The target is a DUF1330 domain-containing protein from Desulfobacterales, and the binder is a minibinder of 67 residues.

Target sequence: MAFIEPTGRQLKKLSEMKHEGPIVMVNLLKLKKGGGQESYAKYSDASLKIVQKIGGRVIYFGKYMMPVIGDGDWDGVLLVEYPSIEAFFEMVNSPEYKATVHHRSEALEDSRLWATRPIA

Starting binder sequence: SDNSSIPQFARKVLRNVPYVIKELDDDDQKKVKKLTKKAKKLLKDAGDEKNQDKLSKILSKFIFIFL

Modelled complex:
Amino acid sequence: MAFIEPTGRQLKKLSEMKHEGPIVMVNLLKLKKGGGQESYAKYSDASLKIVQKIGGRVIYFGKYMMPVIGDGDWDGVLLVEYPSIEAFFEMVNSPEYKATVHHRSEALEDSRLWATRPIA
Amino acid sequence: SDNSSIPQFARKVLRNVPYVIKELDDDDQKKVKKLTKKAKKLLKDAGDEKNQDKLSKILSKFIFIFL
Repeated sequence: MAFIEPTGRQLKKLSEMKHEGPIVMVNLLKLKKGGGQESYAKYSDASLKIVQKIGGRVIYFGKYMMPVIGDGDWDGVLLVEYPSIEAFFEMVNSPEYKATVHHRSEALEDSRLWATRPIA
Repeated sequence: SDNSSIPQFARKVLRNVPYVIKELDDDDQKKVKKLTKKAKKLLKDAGDEKNQDKLSKILSKFIFIFL
């Protein structure tokens, strides 16, 4: 089963979470063959500026190699820090983001997006 | 600012390019070398908004090539 877009339930749950300070979003990405790279690049061309505008930053970008323990079949990993949960929602609710997010959905065969509380 | 997220991301990519470029085919190696030269020049004035716009496009091309 593929997971591309967040559900309204999960977004509501995140918005109600009592957390102050930064969050780090863990993105696991599996691109569609035949155009996934191009679509994701279009998304990143717009989204990197939006991330910067709301005070976020890409803290890690890695090309997936292999699962050393367990399983997995990915293309890449992005860690994106946001200064708060509210900053993340400012981005996802913005007209600029809404205009580009379809490029992300079109790019992905599968994905994970995990909200985390950074300790270090 | 020269410490905003786009210049910081670009610096991290450039730091790792020497270790990953050999995994690419010849055409992509040429593209990465060219993009690297452009990015280094733009980073000399990384606080400039036009330079950050150009860096953002370069980063998207790195994402395309490496992802």

Both the structures and the binding outcomes described here were computed from models of the target and binder together; none was measured.

## Trial 1: F9I, K12Y, Q52M and I65M

This variant made four changes to the starting design, two in the binder's first helix (F9I, K12Y) and two in its third (Q52M, I65M). It was expected to reduce affinity greatly, so the starting design remained the running best. Binder Phe9 had packed against target Leu48, Val58 and Phe61. Lys12 lay near target Arg57, a like charge, but its side chain hydrogen-bonded to the backbone of target Ile59. Binder Gln52 hydrogen-bonded to target Gln52, while Ile65 made only slight contact with target Gln37. The variant's modeled placement was too uncertain to give replacement contacts. One possible reason is that isoleucine lacks the aromatic ring that Phe9 offered to this nonpolar patch, but four changes came together and none can be singled out.

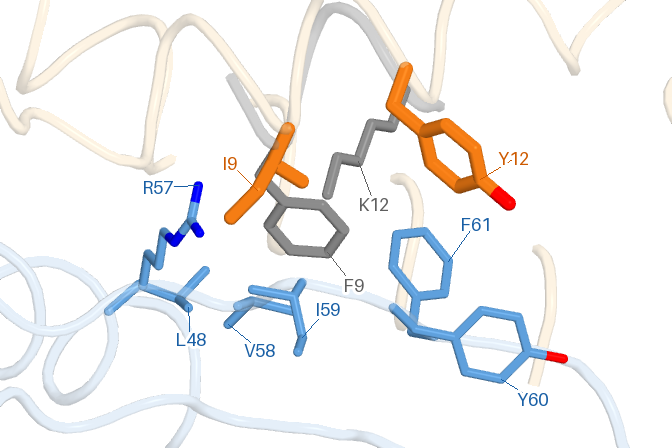
F9I and K12Y near target residues Leu48, Arg57, Val58, Ile59, Tyr60 and Phe61, with the old side chains in gray, the new ones in orange and the target's in blue. Throughout, dashed lines are the polar contacts of just the one model drawn; the description keeps to bonds found in a majority of the models.

## Trial 2: S5I and K57R

Here S5I altered the start of the first helix and K57R the third helix. The variant came out far behind in the prediction, and the running best was kept. Binder Ser5 had hydrogen-bonded to target Gln52 through both its backbone and its side chain, its side chain had also bonded to the backbone of target Gly56, and it had packed on target Arg57. Lys57 had formed a salt bridge with target Asp45, despite the like charge of nearby target Lys49. No reliable arrangement emerged for the new side chains. Since K57R preserves the positive charge, the bulk of isoleucine at position 5 is the more likely problem, though the pair was not separated.

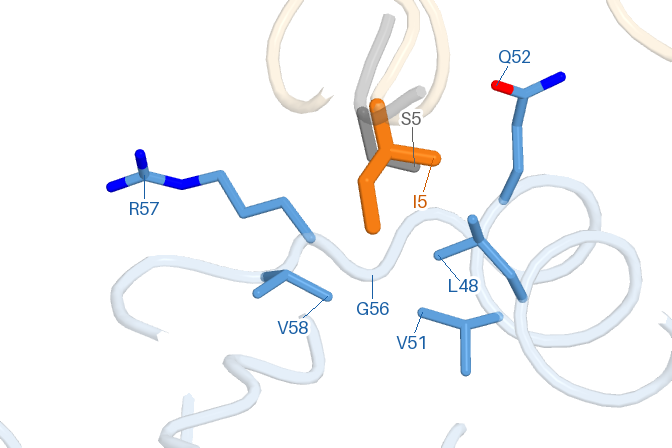
S5I beside target residues Leu48, Val51, Gln52, Gly56, Arg57 and Val58.

## Trial 3: D2K, S5A and F64E

This variant combined D2K in the leading loop, S5A in the first helix and F64E in the third. It was predicted to improve binding, and all three changes were carried forward in a new running best. Ala5 gave up the serine side chain's hydrogen bonds but kept the backbone bond to target Gln52 and packed on target Gln52 and Arg57. Glu64 retained the contacts of Phe64: a backbone hydrogen bond to target Gln37 and packing on Gln37, Glu38 and Ala41. Residue 2 had no steady target contact before or after. Elsewhere, binder Ser56 gained a hydrogen bond to target Asp45, while Lys12 and Ser60 each lost one to the target's backbone. Alanine's small size may suit position 5, but the contacts do not show which change brought the gain.

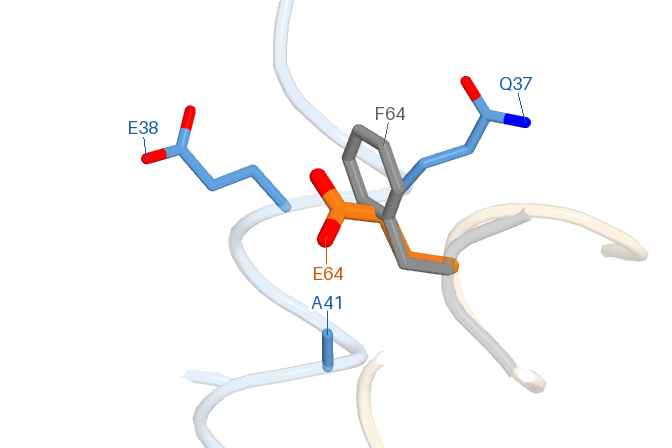
F64E alongside target residues Gln37, Glu38 and Ala41.

## Trial 4: S60P and E64Y

Both changes, S60P and E64Y, fell in the third helix. The variant was predicted to impair binding severely, leaving the running best in place. Ser60 had packed on target Ala41 and Asp45; Pro60 packed on target Leu48 instead. Tyr64 kept the backbone hydrogen bond to target Gln37 but packed only on Ala41, no longer on Gln37 or Glu38. The whole binder shifted, and at its other end Ser4 and Ala5 lost their hydrogen bonds to target Gln52. Proline tends to disturb helices, which may have contributed to the shift, although E64Y was present too.

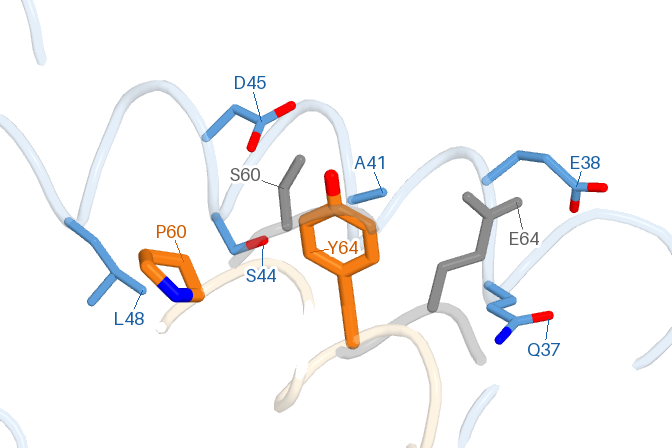
S60P and E64Y near target residues Gln37, Glu38, Ala41, Ser44, Asp45 and Leu48.

## Trial 5: Q29K, D48S and S60G

Q29K and D48S lay away from the target, while S60G replaced a third-helix residue at the interface. The variant came out level with the running best, which was not replaced. Gly60 made only faint contact with target Ala41, where Ser60 had packed on both Ala41 and Asp45. Binder Leu59, Ile63 and Glu64 also lost contacts, with target Leu48, Tyr40 and Gln37 respectively. In return, Lys12 regained its hydrogen bond to the backbone of target Ile59, and the backbone of Leu67 bonded to target Lys63. These gains and losses may have roughly offset one another.

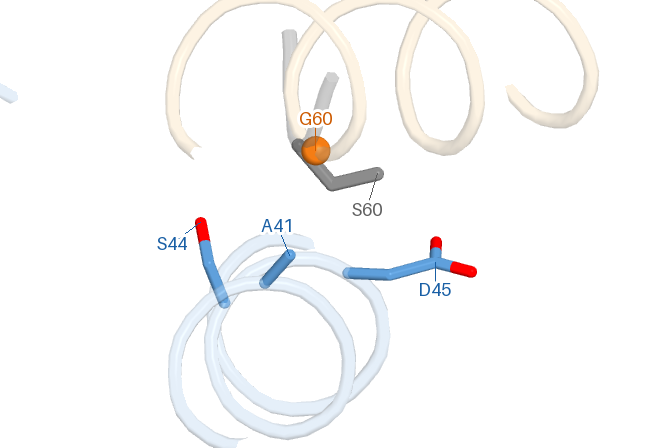
S60G facing target residues Ala41, Ser44 and Asp45.

## Trial 6: Q52Y and F66W

These changes placed two larger aromatic residues on the third helix, Q52Y and F66W. No clear difference from the running best was predicted, and neither change was adopted. Tyr52 packed on target Gln52 in place of the hydrogen bond made by binder Gln52. Trp66 lost the packing of Phe66 on target Phe61 but formed a backbone hydrogen bond to target Lys63. Nearby, binder Asp53 gained a salt bridge with target Lys49, whereas Phe9 lost its contact with target Leu48 and Ala5 its backbone hydrogen bond to target Gln52. Again, new contacts may have compensated for lost ones.

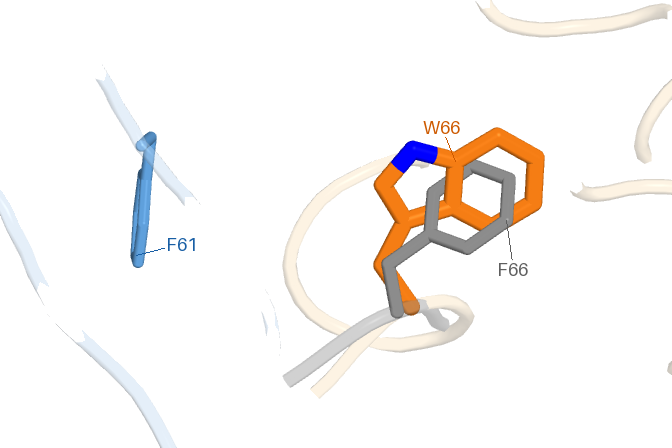
F66W near target residue Phe61.

## Trial 7: A5L, I6F, I63M and E64H

The first helix received A5L and I6F, and the third I63M and E64H. Together they were expected to reduce affinity greatly, so the running best stood. Ala5 and Ile6 both used their backbones to hydrogen-bond to target Gln52, and Ile6 also packed on target Leu48, Lys49 and Gln52. Ile63 packed on target Tyr40 and Phe61, and Glu64 on Gln37, Glu38 and Ala41. With the changes, the model gave no trustworthy placement. Leucine's added bulk at position 5 may have crowded the close approach to the target, but the other three changes could equally have mattered.

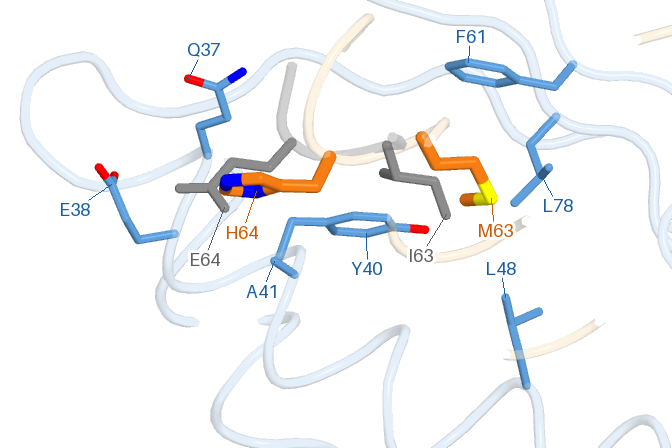
I63M and E64H near target residues Gln37, Glu38, Tyr40, Ala41, Leu48, Phe61 and Leu78.

## Trial 8: S56R, F66E and L67N

S56R and F66E changed the third helix, and L67N the final residue. The variant fell far behind in the prediction, and the running best was retained. Ser56 had hydrogen-bonded to target Asp45 and packed on target Lys49. Phe66 had packed on target Phe61, while Leu67 had reached target Leu31, Tyr40, Phe61, Asp75 and Gly76. The new contacts could not be modeled with confidence. Polar asparagine is a plausible misfit where Leu67 met several nonpolar side chains, yet its effect was not isolated.

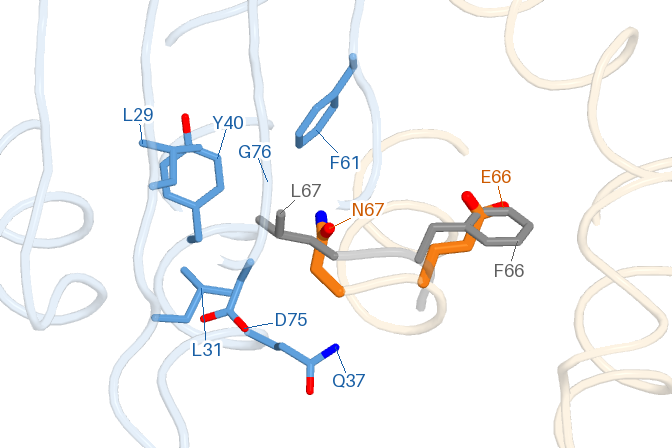
F66E and L67N near target residues Leu29, Leu31, Gln37, Tyr40, Phe61, Asp75 and Gly76.

## Trial 9: A5V, L59M, F62L and F66V

A5V changed the first helix; L59M, F62L and F66V changed the third. This variant was predicted to impair binding, and the running best stayed unchanged. Val5 preserved every contact of Ala5 and added target Leu48. Met59, however, lost the packing of Leu59 on Leu48, and Val66 exchanged packing on target Phe61 for a backbone hydrogen bond to target Lys63. Position 62 had little contact to lose. Ser60 gained hydrogen bonds to target Ser44 and the backbone of Ala41, but Glu64 lost its backbone bond to target Gln37. This mixture of contacts does not settle the cause.

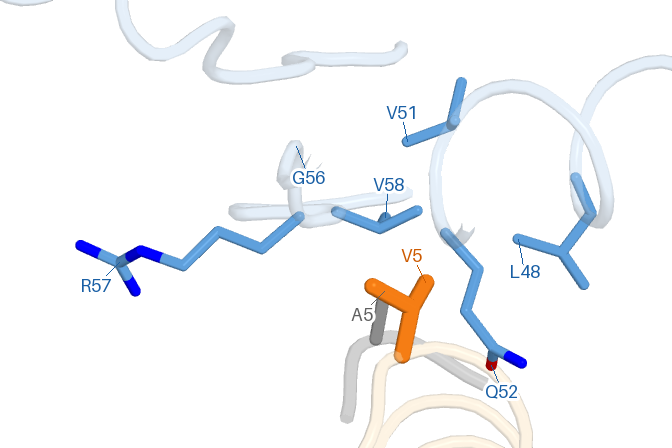
A5V beside target residues Leu48, Val51, Gln52, Gly56, Arg57 and Val58.

## Trial 10: F9W, D53R and L67I

The three changes were F9W in the first helix, D53R in the third and L67I at the chain's end. A large loss of affinity was predicted, and none of them was kept. Phe9 had packed on target Leu48, Val58 and Phe61, and Leu67 on Leu31, Tyr40, Phe61, Asp75 and Gly76. Asp53 had made slight contact with target Lys49. The variant's own contacts remained unresolved. Arginine at position 53 would put a positive charge near that lysine, a likely source of repulsion, but the two nonpolar substitutions may also have contributed.

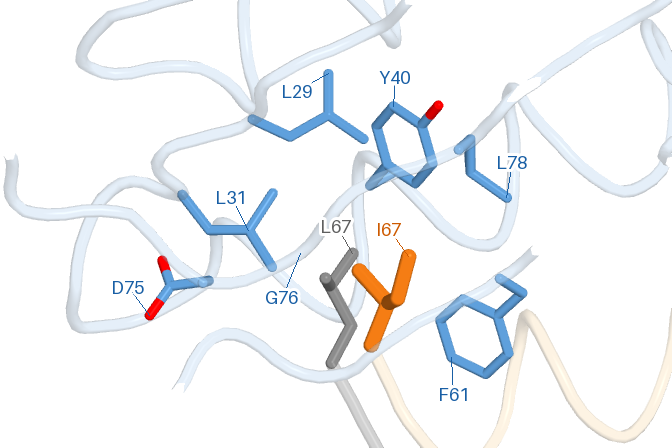
L67I near target residues Leu29, Leu31, Tyr40, Phe61, Asp75, Gly76 and Leu78.

## Trial 11: S4G and K38E

S4G removed a side chain from the leading loop, and K38E reversed a charge on the second helix. The variant came out ahead in the prediction and became the running best with both changes. Ser4 had hydrogen-bonded to and packed on target Gln52; Gly4 only brushed it. Residue 38 had no steady target contact in either form. Leu67 gained a backbone hydrogen bond to target Lys63, but Ala5 lost its packing on Arg57, Phe66 its packing on Phe61, and Glu64 its backbone bond to Gln37. With more contacts lost than gained, the interface does not explain the improvement.

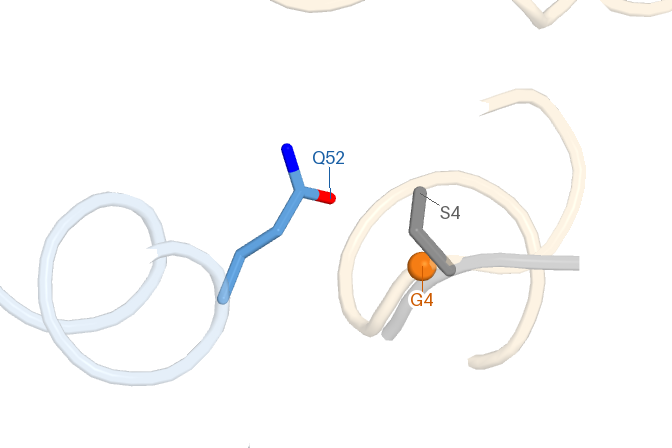
S4G near target residue Gln52.

## Trial 12: S1N, N16R, L59A and F62M

This variant carried S1N in the leading loop, N16R in the first helix, and L59A and F62M in the third. It was expected to enhance affinity, and all four changes entered the new running best. Only Leu59 had held a steady target contact, packing on Leu48, and Ala59 gave it up. Meanwhile Ser60 gained hydrogen bonds to target Ser44 and the backbone of Asp45, and Leu67 packed on target Lys63. Ser56 lost its packing on Lys49. The new polar contacts of Ser60 may have helped, though no single change can claim the gain.

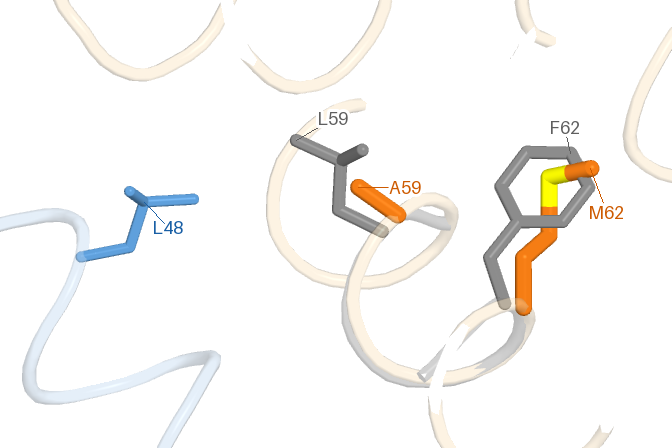
L59A and F62M near target residue Leu48.

## Trial 13: I6V, E64R and F66L

I6V trimmed a first-helix side chain, while E64R and F66L altered the third helix. The variant was predicted to impair binding, so the running best was not replaced. Val6 kept all the contacts of Ile6 with target Leu48, Lys49 and Gln52. Arg64 exchanged the like-charge pairing of Glu64 with target Glu38 for a salt bridge, but lost packing on Ala41. Position 66 made slight contact with target Lys63 either way. The favorable charge pairing did not yield a better prediction, and the contacts leave the decline unexplained.

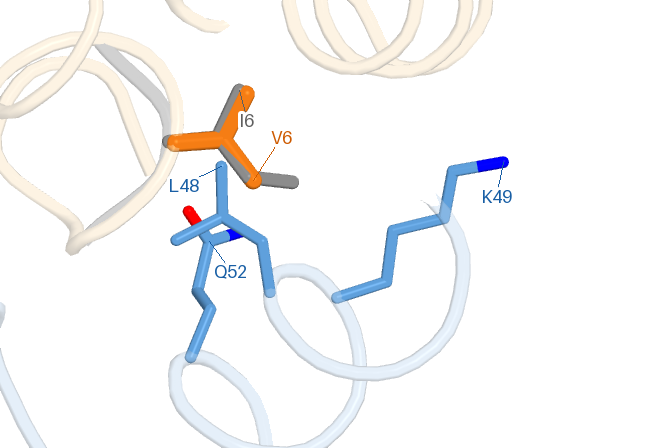
I6V near target residues Leu48, Lys49 and Gln52.

## Trial 14: G4N, S56T, S60F and L67I

G4N lay in the leading loop, S56T and S60F in the third helix, and L67I at the chain's end. The combination was expected to reduce affinity greatly, and the running best was kept. Ser56 had hydrogen-bonded to target Asp45. Ser60 had bonded to target Ser44 and the backbone of Asp45 while packing on Ala41 and Asp45. Leu67 had packed on target Leu31, Phe61 and Lys63. No dependable contacts were modeled for the variant. Phenylalanine cannot make the side-chain hydrogen bonds of Ser60, one possible contribution among four changes.

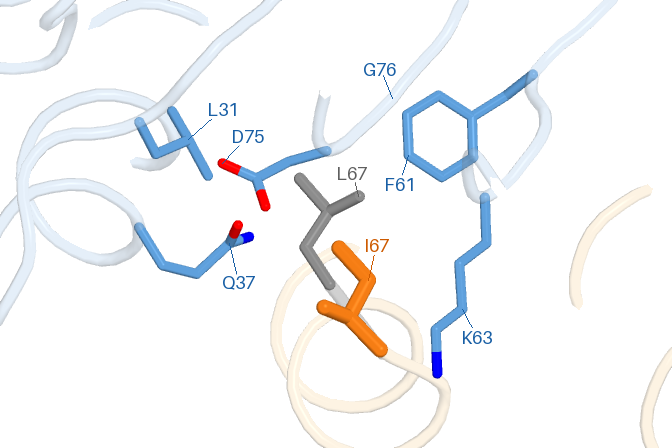
L67I near target residues Leu31, Gln37, Phe61, Lys63, Asp75 and Gly76.

## Trial 15: A5S and F9L

Both changes, A5S and F9L, were in the first helix. The variant came out far behind in the prediction, leaving the running best as it was. Ser5 kept the backbone hydrogen bond to target Gln52, and its side chain gained one to the backbone of Gly56. Leu9 still packed on target Leu48 and Val58 but lost Phe61. Binder Asp53 also lost its salt bridge with target Lys49. The missing aromatic contact with Phe61 may have weighed heavily, although the return of serine at position 5 was not tested apart from it.

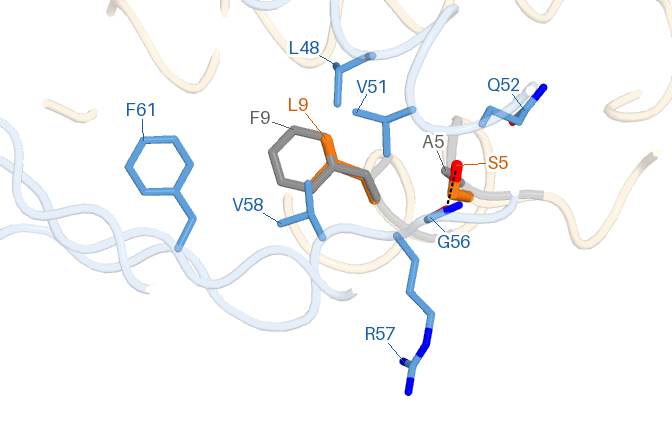
A5S and F9L near target residues Leu48, Val51, Gln52, Gly56, Arg57, Val58 and Phe61.

## Trial 16: K12Q, Q52F, S60Y and I63Y

K12Q changed the first helix, and Q52F, S60Y and I63Y the third. A large loss of affinity was predicted, and the running best held. Lys12 had made slight contact with target Val58 and Ile59, binder Gln52 had hydrogen-bonded to target Gln52, and Ile63 had packed on target Phe61. Ser60 had packed on Ala41 and Asp45 and bonded to Ser44 and the backbone of Asp45. The replacements had no clearly modeled contacts. Tyrosine's size at position 60 may have prevented a similarly close fit, but the changes were not separated.

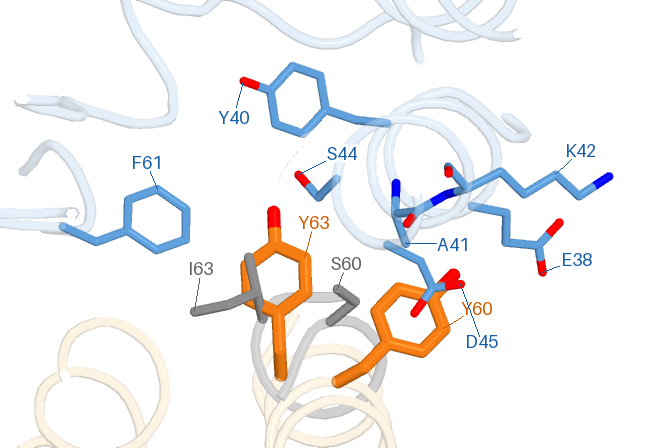
S60Y and I63Y near target residues Glu38, Tyr40, Ala41, Lys42, Ser44, Asp45 and Phe61.

## The final design

The overall best was the variant from trial 12, predicted to bind far better than the starting design. It combined the changes adopted in trials 3, 11 and 12.

Final binder sequence: NKNGAIPQFARKVLRRVPYVIKELDDDDQKKVKKLTKEAKKLLKDAGDEKNQDKLSKIASKMIEIFL

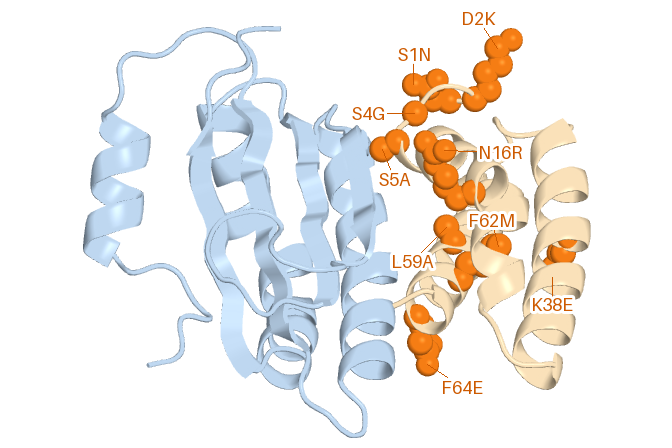
The whole final complex, with the target in pale blue, the binder in pale orange and the side chains that differ from the start as orange spheres.

## What this target wants from a binder

The predictions favor a first helix with a small residue at position 5, isoleucine at 6 and phenylalanine at 9. Alanine at 5 keeps the backbone hydrogen bond to target Gln52; variants with serine, valine, leucine or isoleucine there fared worse, always alongside other changes. Ile6 covers target Leu48, Lys49 and Gln52, while Phe9 meets Leu48, Val58 and Phe61. Isoleucine, leucine and tryptophan at 9 all appeared in much weaker predictions.

On the third helix, polar and charged residues suit the region around target Ser44, Asp45 and Lys49. Asp53 and Lys57 pair with Lys49 and Asp45, and Ser56 and Ser60 supply hydrogen bonds. Position 60 tolerated glycine in one earlier variant, but proline, phenylalanine and tyrosine accompanied large losses. Ile63 and Leu67 provide nonpolar contact near Phe61; asparagine and isoleucine at 67 appeared only in far weaker variants.

Some lessons stay tentative. Glu64 belongs to the best design despite sitting near target Glu38, and an arginine that paired with that residue did not help in its combination. Binder Gln52 can bond to target Gln52, yet tyrosine there was part of a variant that matched the running best. The safest course is to preserve the Phe9 and Leu67 contacts, keep position 5 small, avoid bulk at position 60, and test changes singly, because most of these effects were never isolated.